# Fitting a nanobody to the helices of a phasin

How does a binder grip a surface where charged, polar and greasy side chains lie side by side? The target, a phasin domain-containing protein from Sphingomonadaceae, presents such a site. Its helices mix glutamates and arginines with serines, alanines, a leucine and a phenylalanine. Covering the nonpolar groups means displacing water from their charged neighbours, which then need new partners.

The target sequence is: MPANDSSSDSKATVPTSADAGFEQVQQLLDMANRSRQASLNALRTSSARTSKLAVEATTKTIAYSQTAATASAEHLSRLTQIRDFKEAAELQAEFVQSRLSAFRDYLRDLGKTVETTLTDLTSD

The starting nanobody is: QVQLVESGGGLVQPGRSLRLSCAASGYSLSDYFMAWYRQAPGKQRELVASIHRGGRTKYADSVKGRFTISRDNGKNTVYLQMNSLKPEDTAVYYCNVVFSGYWGQGTQVTVSS

Predicted structure:
């Protein structure tokens, strides 16, 4: 490569003011590049955590729906085996209360997942 | 999801006693209708005892008077006290949250001379 091309005269053994300015510009570019890389990494981390929240919430919702379906089938099966109205009413009350408790626990678990994710975002 | 862990099973001689425990993490068992089931080899799983949210209990005829179900809400644990054990009580015992589809992995109880 031709030296500066044209500048076969660049055999300076002592840095000049132009050389000091060039180093200063290189330092600024390095700092800007490091800042840009840090920003991109922060965006990647935030996006990954958002995706994790969506996966966790979807998984918990599917599991809850499956338990609700299983519970409903179990309830219907037990009801068809009961001939005493009082016993059937007691079973119905237990089913309703169990499903209300399960829904409450589902919402609580979902809320804790969101809270944990928001805390991580605000800590970064 | 409720995670249930049964413990307290083992091998005992006829006439002896065992106390099974069912502990849960992440959820309060006091809000739920709870039951113990058992399954002997080659037989269908059968209800042994149940306890309603308000503490009302029911028992299978084969264990009535010998077994007692209870709960300790402070420890989030349900117990099955099994007295006067007989060889026919040999089975895997399961803890279950009724109307949830959640079962523990079971604990083996063997009653043999």
């Amino acid at each position: 490569m031709p030296a500066n091309d044209s500048s076969s005269d660049s055999k300076a053994t002592v840095p000049t003011s132009a050389d000091a300015g060039f180093e200063q510009v290189q330092q600024l570019l390095d700092m800007a590049n490091r800042s840009r890389q840090a920003s991109l990494n922060a965006l990647r981390t935030s996006s990954a955590r958002t995706s994790k929240l969506a996966v966790e919430a979807t998984t918990k919702t599917i599991a809850y729906s499956q338990t609700a379906a299983t519970a409903s089938a179990e309830h219907l099966s037990r009801l068809t085996q009961i001939r005493d109205f009082k016993e059937a009413a007691e079973l119905q009350a237990e089913f309703v209360q169990s499903r209300l408790s399960a829904f409450r626990d589902y919402l609580r678990d979902l809320g804790k997942t969101v809270e944990t994710t928001l805390t991580d975002l605000t800590s970064d | 999801q409720v995670q249930l862990v049964e413990s307290g099973g083992g091998l005992v001689q006829p006439g002896r006693s065992l106390r099974l425990s069912c502990a849960a993490s992440g959820y309060s068992l006091s809000d739920y209708f709870m039951a113990w089931y058992r399954q002997a080899p080659g037989k269908q799983r059968e209800l042994v005892a149940s306890i309603h949210r308000g503490g009302r209990t029911k028992y299978a005829d084969s264990v009535k008077g010998r077994f007692t179900i209870s709960r300790d809400n402070g420890k989030n644990t349900v117990y099955l006290q099994m007295n006067s054990l007989k060889p026919e009580d040999t089975a895997v015992y399961y803890c279950n949250v009724v109307f949830s589809g959640y079962w523990g992995q079971g604990t083996q109880v063997t009653v043999s001379s």

All structures and binding effects described here are calculated, and none is measured. Nanobody residues are numbered straight along the chain, without an antibody numbering scheme. Each design mutates the working design, the best nanobody so far, and is compared with it.

## G54->S

What happens when a CDR2 glycine gains a small side chain?

Predicted binding is much weaker. G54 has no lasting contact with the target, and the serine variant cannot be placed reliably. The contacts do not explain the loss, and the starting nanobody remains the working design.

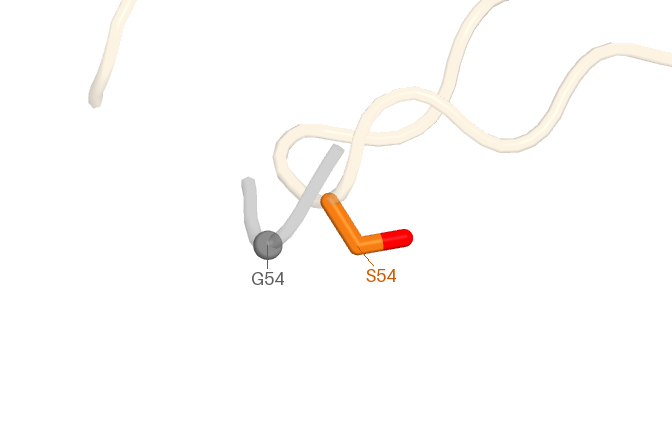
G54->S is shown with the old residue gray and the new one orange; target residues, blue in these close-ups, are too distant to appear. In every panel, a dashed line is a polar contact in that particular model; the text counts only contacts that most of the models share.

## D31->L/F33->D

Can CDR1 trade an acid for a leucine and a ring for an acid?

The modelled interface deteriorates sharply. D31 only grazes the target's S101, and F33 lightly meets its R78, E94 and S98. The variant has no dependable binding position. An aspartate near the target's E94 could be repelled, though either mutation may be responsible, and neither is kept.

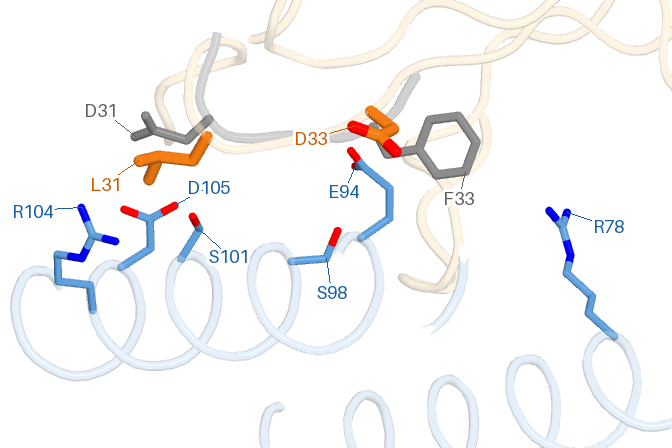
D31->L/F33->D is laid onto the earlier pose, near target R78, E94, S98 and S101.

## H52->Y/R56->K

How does CDR2 respond to a larger ring and a different base?

The nanobody is predicted to bind far more tightly. Y52 rests against the target's E94 as the histidine did, and K56 retains the salt bridge to its E90. The backbone of nanobody R53 gains a hydrogen bond to E94, while nanobody Y102 leaves the target's T67.

The loop may sit better against the helix, though the two mutations cannot be credited separately. Both enter the working design.

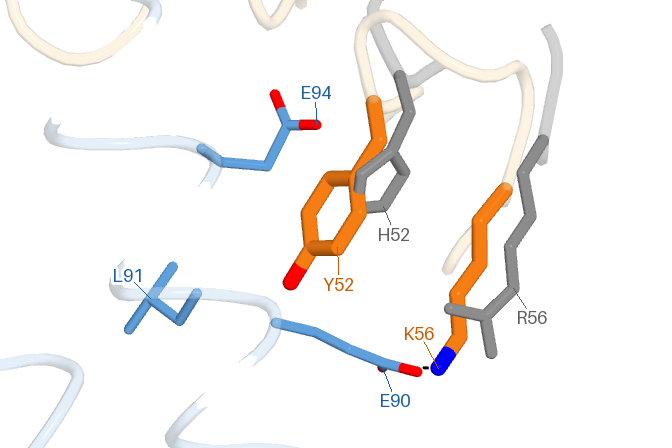
H52->Y/R56->K is shown with target E90, L91 and E94.

## R53->F

Can an aromatic ring stand in for this CDR2 arginine?

The mutation is predicted to diminish binding greatly. Like arginine, phenylalanine lies against the target's E94 and Q97 and preserves the backbone hydrogen bond to E94. With the contacts unchanged, a plausible cause is the loss of positive charge beside an acidic stretch of helix. R53 stays.

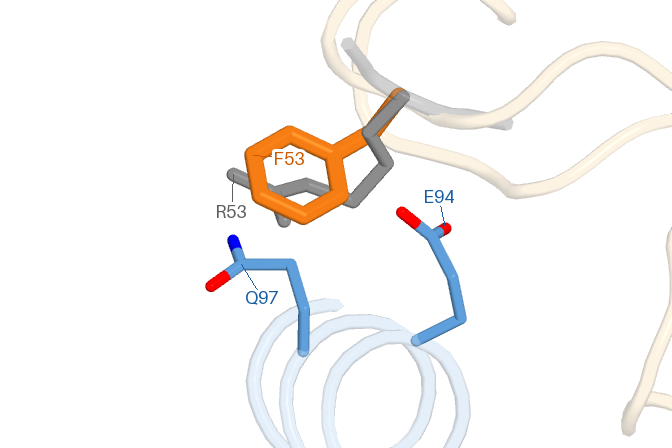
R53->F is shown with target E94 and Q97.

## R53->N/G54->S

What do two small polar residues do in this loop?

Predicted binding is weaker. N53 keeps the backbone bond to the target's E94 and the contact with Q97, but no longer lies along E94. Serine at 54 merely brushes E94, as glycine does in the working design. Asparagine may lack arginine's reach and charge, although its effect is not isolated. The pair is dropped.

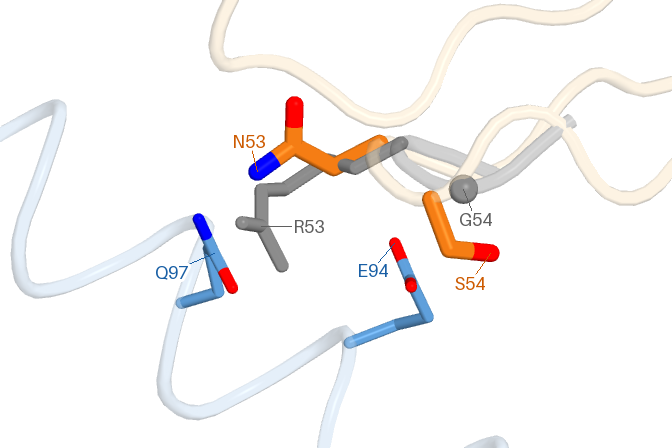
R53->N/G54->S is shown with target E94 and Q97.

## Y52->F/R53->F

How do adjacent phenylalanines fare in CDR2?

The modelled interface deteriorates markedly. F52 still meets the target's E94. F53 retains E94 and Q97 and adds S98, but its backbone bond to E94 disappears, as does the bond from nanobody Y32 to the target's A102 backbone.

Since R53->F alone gives a large predicted loss, this says little about the hydroxyl of Y52. Neither mutation is retained.

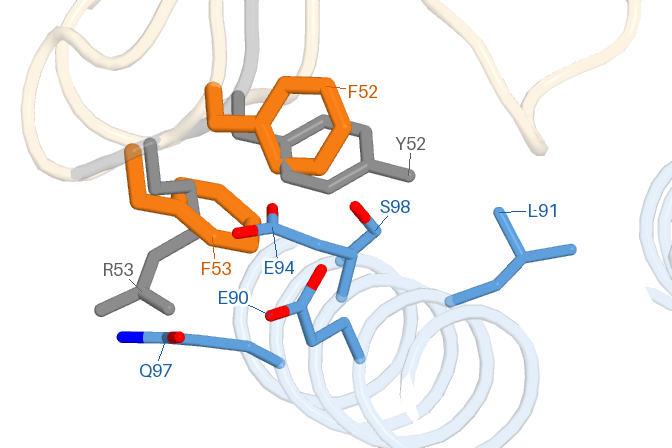
Y52->F/R53->F is shown with target E90, L91, E94, Q97 and S98.

## D31->N/R53->D

What follows from removing an acid in CDR1 and adding one in CDR2?

The variant is predicted to bind far more weakly, and its placement becomes uncertain. In the working design, D31 forms a salt bridge with the target's R104 and a backbone hydrogen bond to its S101. Asparagine cannot supply that charge, and D53 would put an acid beside the target's E94. Either could hurt, and both are discarded.

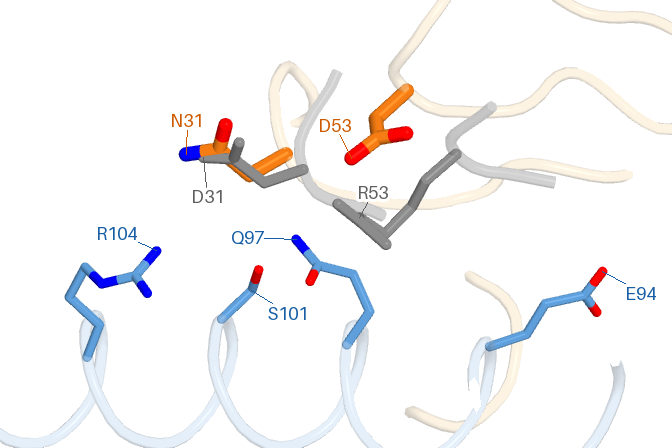
D31->N/R53->D is shown with target E94, Q97, S101 and R104.

## Y27->R/K56->Y

What if a tyrosine and a positive charge switch loops?

Predicted binding is essentially unchanged. Where Y27 only skims the target's D105, R27 forms a salt bridge. Y56 gives up the bridge to the target's E90 and leans on E87.

Nanobody F33, Y37 and L47 gain contacts with the target's L91, E74 and R78, respectively. Meanwhile, nanobody D31 loses its bonds to the target's S101 and R104, and Y32 loses its bond to the S101 backbone. Gains and losses seem to cancel, so the working design stands.

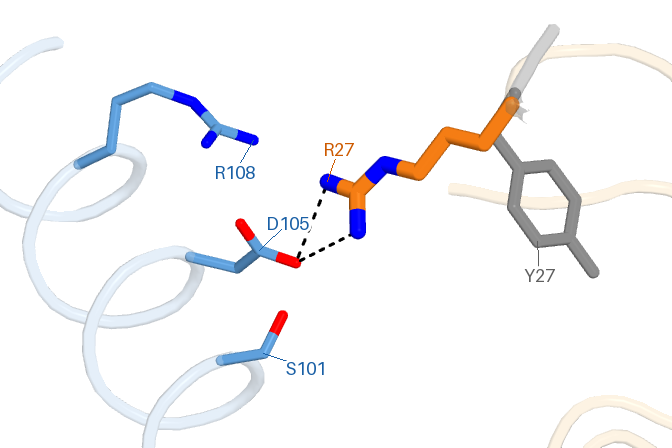
Y27->R is shown near target S101, D105 and R108, with the old binder laid onto the new pose.

## K58->N/V98->W

What comes of neutralizing a CDR2 lysine while enlarging a CDR3 valine?

The pair is predicted to diminish binding severely, leaving no trustworthy pose. Asparagine cannot reproduce K58's salt bridge with the target's E87. Nanobody V98 sits just within reach of the target's E74, R78 and S98, where tryptophan may be too bulky. These causes cannot be separated, and both original residues stay.

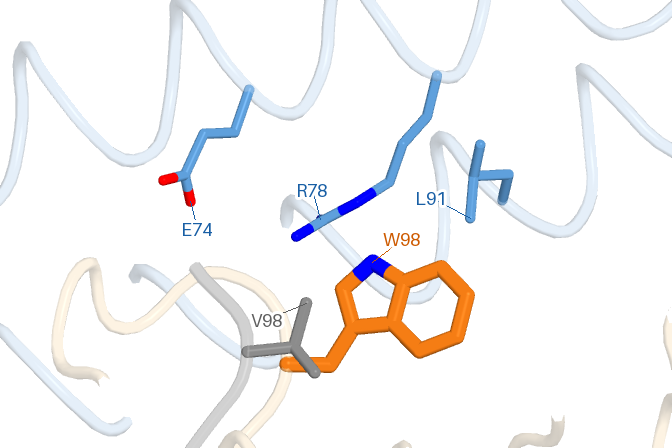
V98->W is shown with target E74, R78 and L91.

## Y32->F/S100->T

What is the effect of removing a hydroxyl from CDR1 and adding a methyl to CDR3?

The modelled interface improves. Y32 hydrogen-bonds to the target's D105 and to the backbone of S101 and A102. F32 forfeits these bonds and lies against Q97 and S101. Nanobody S100 hardly reaches the target's T67 and R99, whereas T100 settles against its S98.

Nanobody F33, Y37 and L47 gain contacts with the target's L91, E74 and R78. Nanobody D31 loses its bonds to S101 and R104, and F99 its backbone bond to E74. Closer packing may outweigh the lost polar bonds, though neither mutation is tested alone. Both join the working design.

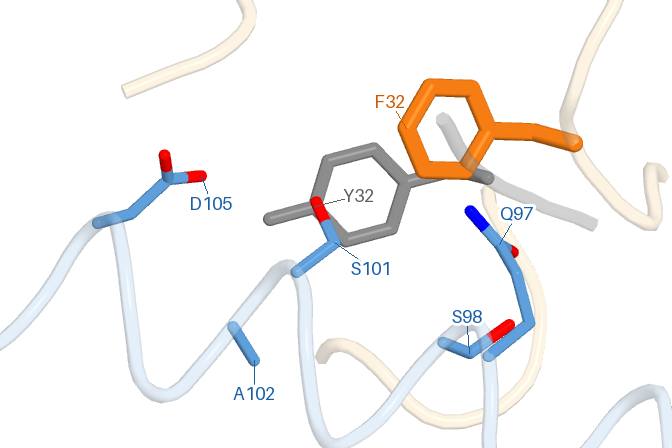
Y32->F is shown with target Q97, S98, S101, A102 and D105.

## K58->D/F99->E

How are acids received in CDR2 and CDR3?

Predicted binding is far weaker, with no clear docking position. K58 now only brushes the target's I82 and E87. Nanobody F99, however, nestles among the target's A71, E74, H75, R78, L91, E94, F95 and S98, and its backbone bonds to the target's R99.

Glutamate would bring a charge into this partly greasy hollow, which is probably costly, and D58 could also repel E87. The working design is unchanged.

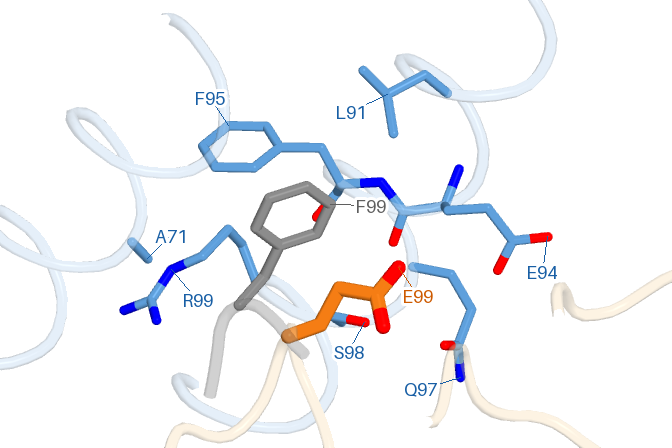
F99->E is laid onto the earlier pose, among target A71, L91, E94, F95, S98 and R99.

## F99->L/T100->S

What do smaller side chains of similar character do in CDR3?

The nanobody is predicted to bind much more weakly, and its pose is again unresolved. Leucine is hydrophobic but may not fill the space that F99 occupies beside the target's L91 and F95. Serine removes the methyl from T100, which rests on the target's S98.

Earlier designs dock with serine at 100, so suspicion falls mainly on the lost ring. Neither mutation is kept.

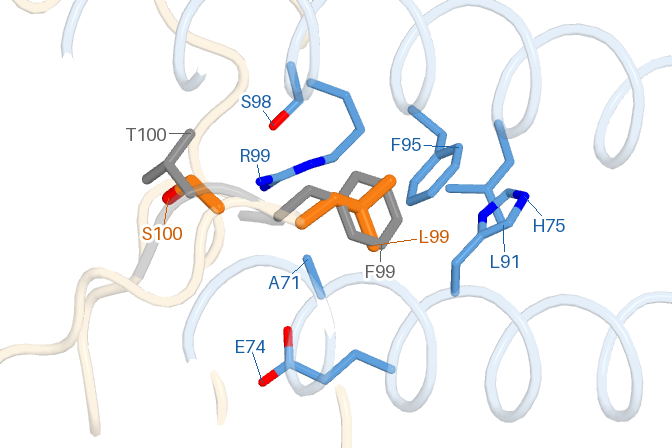
F99->L/T100->S is shown with target A71, H75, L91, F95 and S98.

## S50->G/K58->D

What happens when CDR2 loses a serine and reverses a charge?

The modelled interface deteriorates greatly, and no pose is convincing. Glycine removes the hydroxyl of S50, which hydrogen-bonds to the target's R78. Aspartate replaces a lysine lying loosely by the target's I82 and E87. A lost bond, a looser backbone or repulsion could each contribute. S50 and K58 remain.

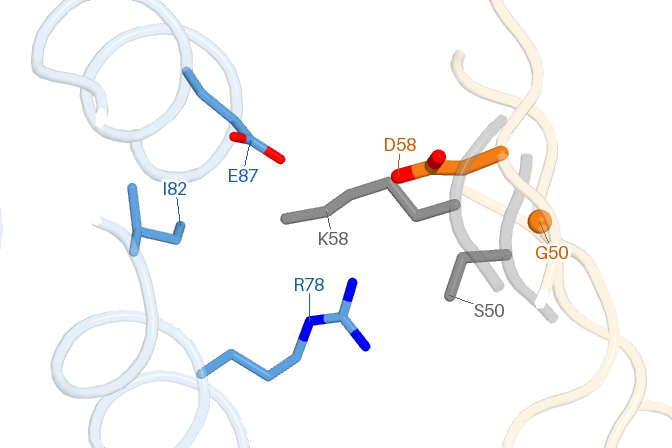
S50->G/K58->D is shown with target R78, I82 and E87.

## F33->L

How does leucine compare with this CDR1 ring?

The mutation is predicted to boost binding. F33 touches the target's R78, L91 and E94. L33 keeps only E94, but adds a backbone hydrogen bond to it. Nanobody F32 also gains contact with the target's S98, and nanobody V98 with its R78.

The smaller side chain may let the surrounding loops settle closer. This gain belongs to a single mutation, and L33 enters the working design.

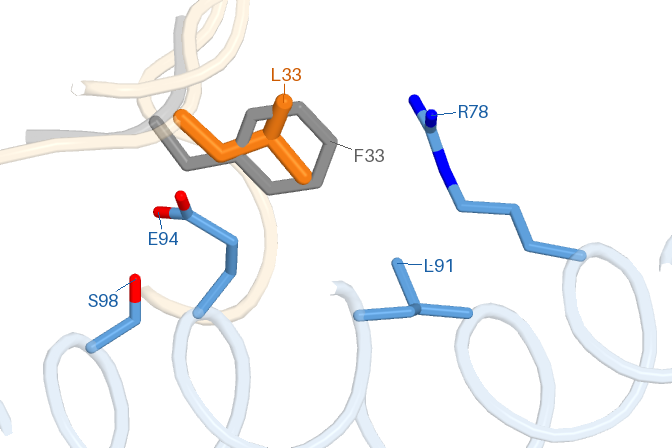
F33->L is shown with target R78, L91, E94 and S98.

## G54->S

What does this serine do in the current working design?

Predicted binding is about the same. Neither glycine nor serine holds a persistent contact with the target. The same mutation gives a large predicted loss in the starting nanobody, so its effect appears to depend on the rest of the sequence. With nothing gained, G54 stays.

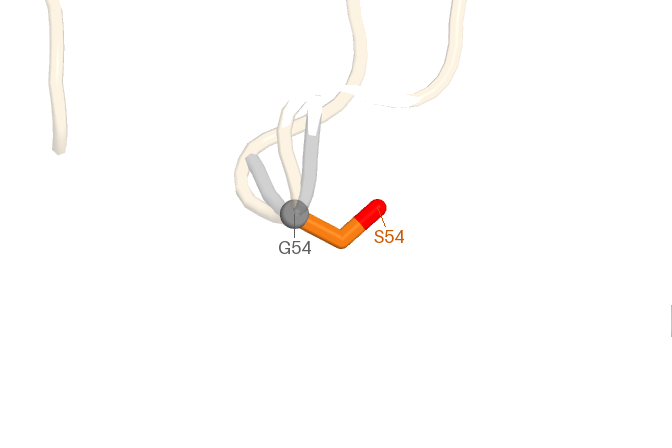
G54->S is shown with no target residue near enough to draw.

## R53->K/T100->N

Can lysine replace arginine while asparagine replaces threonine?

Predicted binding is much weaker. R53 now lies along the target's E94 and Q97, forms a salt bridge with E94 and hydrogen-bonds to the A93 backbone. K53 retains only the bond from its own backbone to E94. N100 meets the target's S98 as threonine does, and nanobody Y27 shifts its hydrogen bond from the target's D105 to S101.

Charge alone seems insufficient at 53, where arginine's flat guanidinium can bond in several directions. N100 may share the blame, and both mutations are dropped.

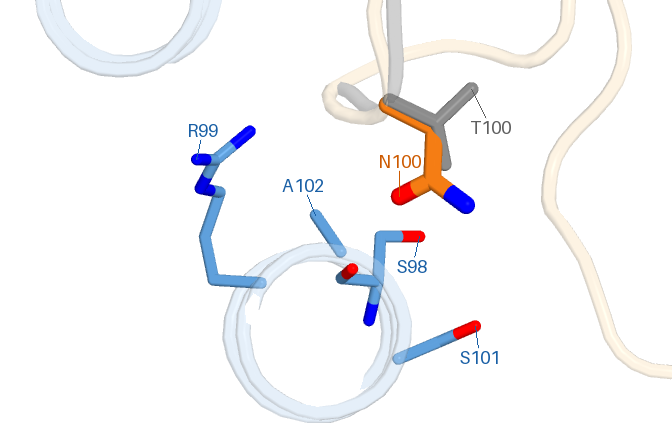
T100->N is shown with target S98, R99, S101 and A102.

## F32->Y/Y52->V

What results from restoring the CDR1 tyrosine and shrinking the one in CDR2?

The variant is predicted to bind far more weakly. Y32 leaves the target's Q97 and recovers its bonds to S101, A102 and D105. Y52 spans the target's E90, L91 and E94, but valine reaches only E94.

Nanobody D31 regains its bridge to the target's R104, and F99 its backbone bond to E74. Nanobody Y27, D31 and L33 lose hydrogen bonds to D105, Q97 and E94, respectively. The restored bonds apparently cannot offset these losses and the reduced cover at 52. The working design stands.

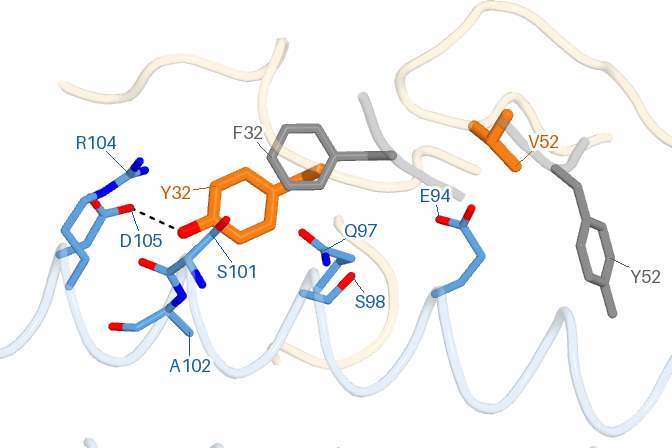
F32->Y/Y52->V is shown with target E94, Q97, S98, S101, A102 and D105.

## F32->I/R53->H

How do isoleucine in CDR1 and histidine in CDR2 fare?

The pair is predicted to diminish binding strongly. I32 loses the ring's contacts with the target's Q97, S98 and S101 and only grazes E94. H53 keeps Q97 and the backbone bond to E94, but loses the salt bridge and the bond to A93.

Nanobody Y27, Y37 and L47 also lose contacts. K58 gains the target's E87 and E90, but K56 approaches the like charge of the target's K86. Shorter side chains may let the whole nanobody shift. Neither is kept.

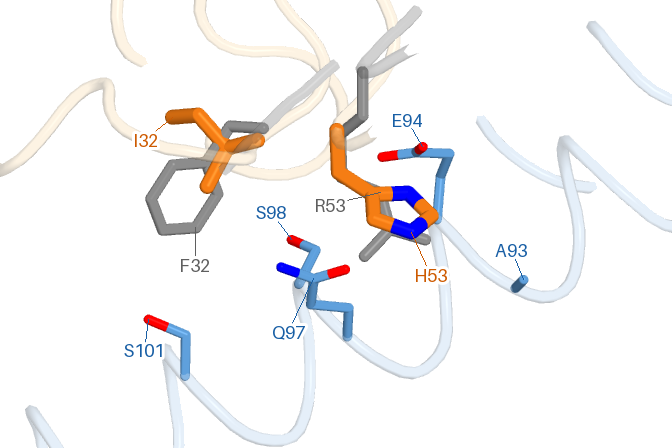
F32->I/R53->H is shown with target A93, E94, Q97, S98 and S101.

## L33->Y/K56->R

What do a ring at 33 and an arginine at 56 do together?

The modelled interface is about as good as before. Y33 loses leucine's backbone bond to the target's E94, but touches R78, L91 and E94 and hydrogen-bonds to R78. K56 forms salt bridges with the target's E87 and E90, whereas R56 bridges to E90 and simply rests against E87.

Nanobody Y52 and K58 gain contacts with the target's E87, while F32 loses its S98, and S50 and V98 lose its R78. The exchange appears even, so L33 and K56 stay.

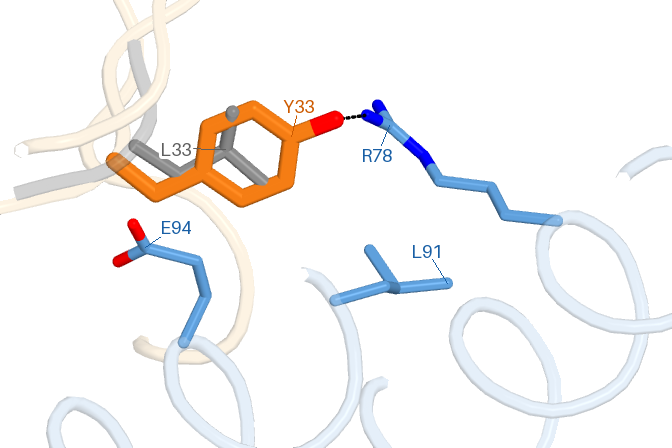
L33->Y is shown with target R78, L91 and E94.

## What this target wants

The best design overall carries Y32->F/F33->L/H52->Y/R56->K/S100->T. It is predicted to bind far more tightly than the starting nanobody, and its interface is modelled with confidence.

Its sequence is: QVQLVESGGGLVQPGRSLRLSCAASGYSLSDFLMAWYRQAPGKQRELVASIYRGGKTKYADSVKGRFTISRDNGKNTVYLQMNSLKPEDTAVYYCNVVFTGYWGQGTQVTVSS

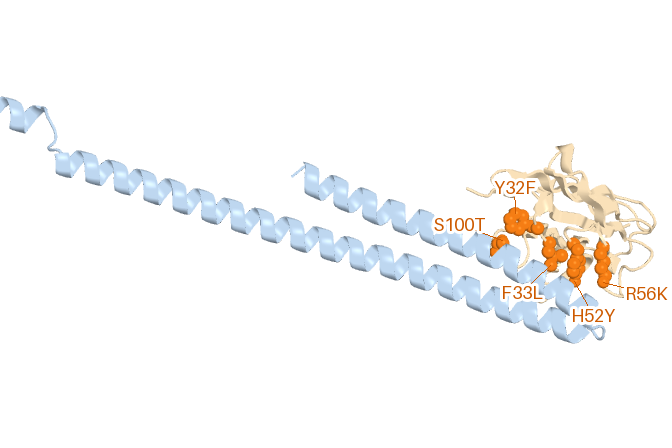
The final complex shows the target in pale blue and the nanobody in pale orange, with mutated side chains as orange spheres.

The predictions favor a phenylalanine at nanobody position 99, filling the hollow around the target's H75, L91 and F95, with T100 beside the target's S98. In CDR2, they favor arginine at 53 against the target's E94 and Q97, a broad ring at 52 over E90, L91 and E94, and lysine at 56 facing E87 and E90. Position 56 appears more flexible, since arginine and tyrosine each occur in a paired change with little predicted effect.

In CDR1, the models prefer phenylalanine at 32 along the target's Q97, S98 and S101, and leucine over phenylalanine at 33 beside E94. Nanobody Y37, L47, S50 and V98 surround the target's R78, while Y27 and Y102 hydrogen-bond to its D105.

The predictions disfavor every tested replacement of R53, smaller side chains at 52 and 99, tryptophan at 98, and acids at 33, 53, 58 or 99, all near target glutamates. Apart from R53->F, these warnings come from paired mutations and are less certain for any one position. Overall, the models favor close-fitting nonpolar side chains along the helices, with well-placed positive charges facing the glutamates.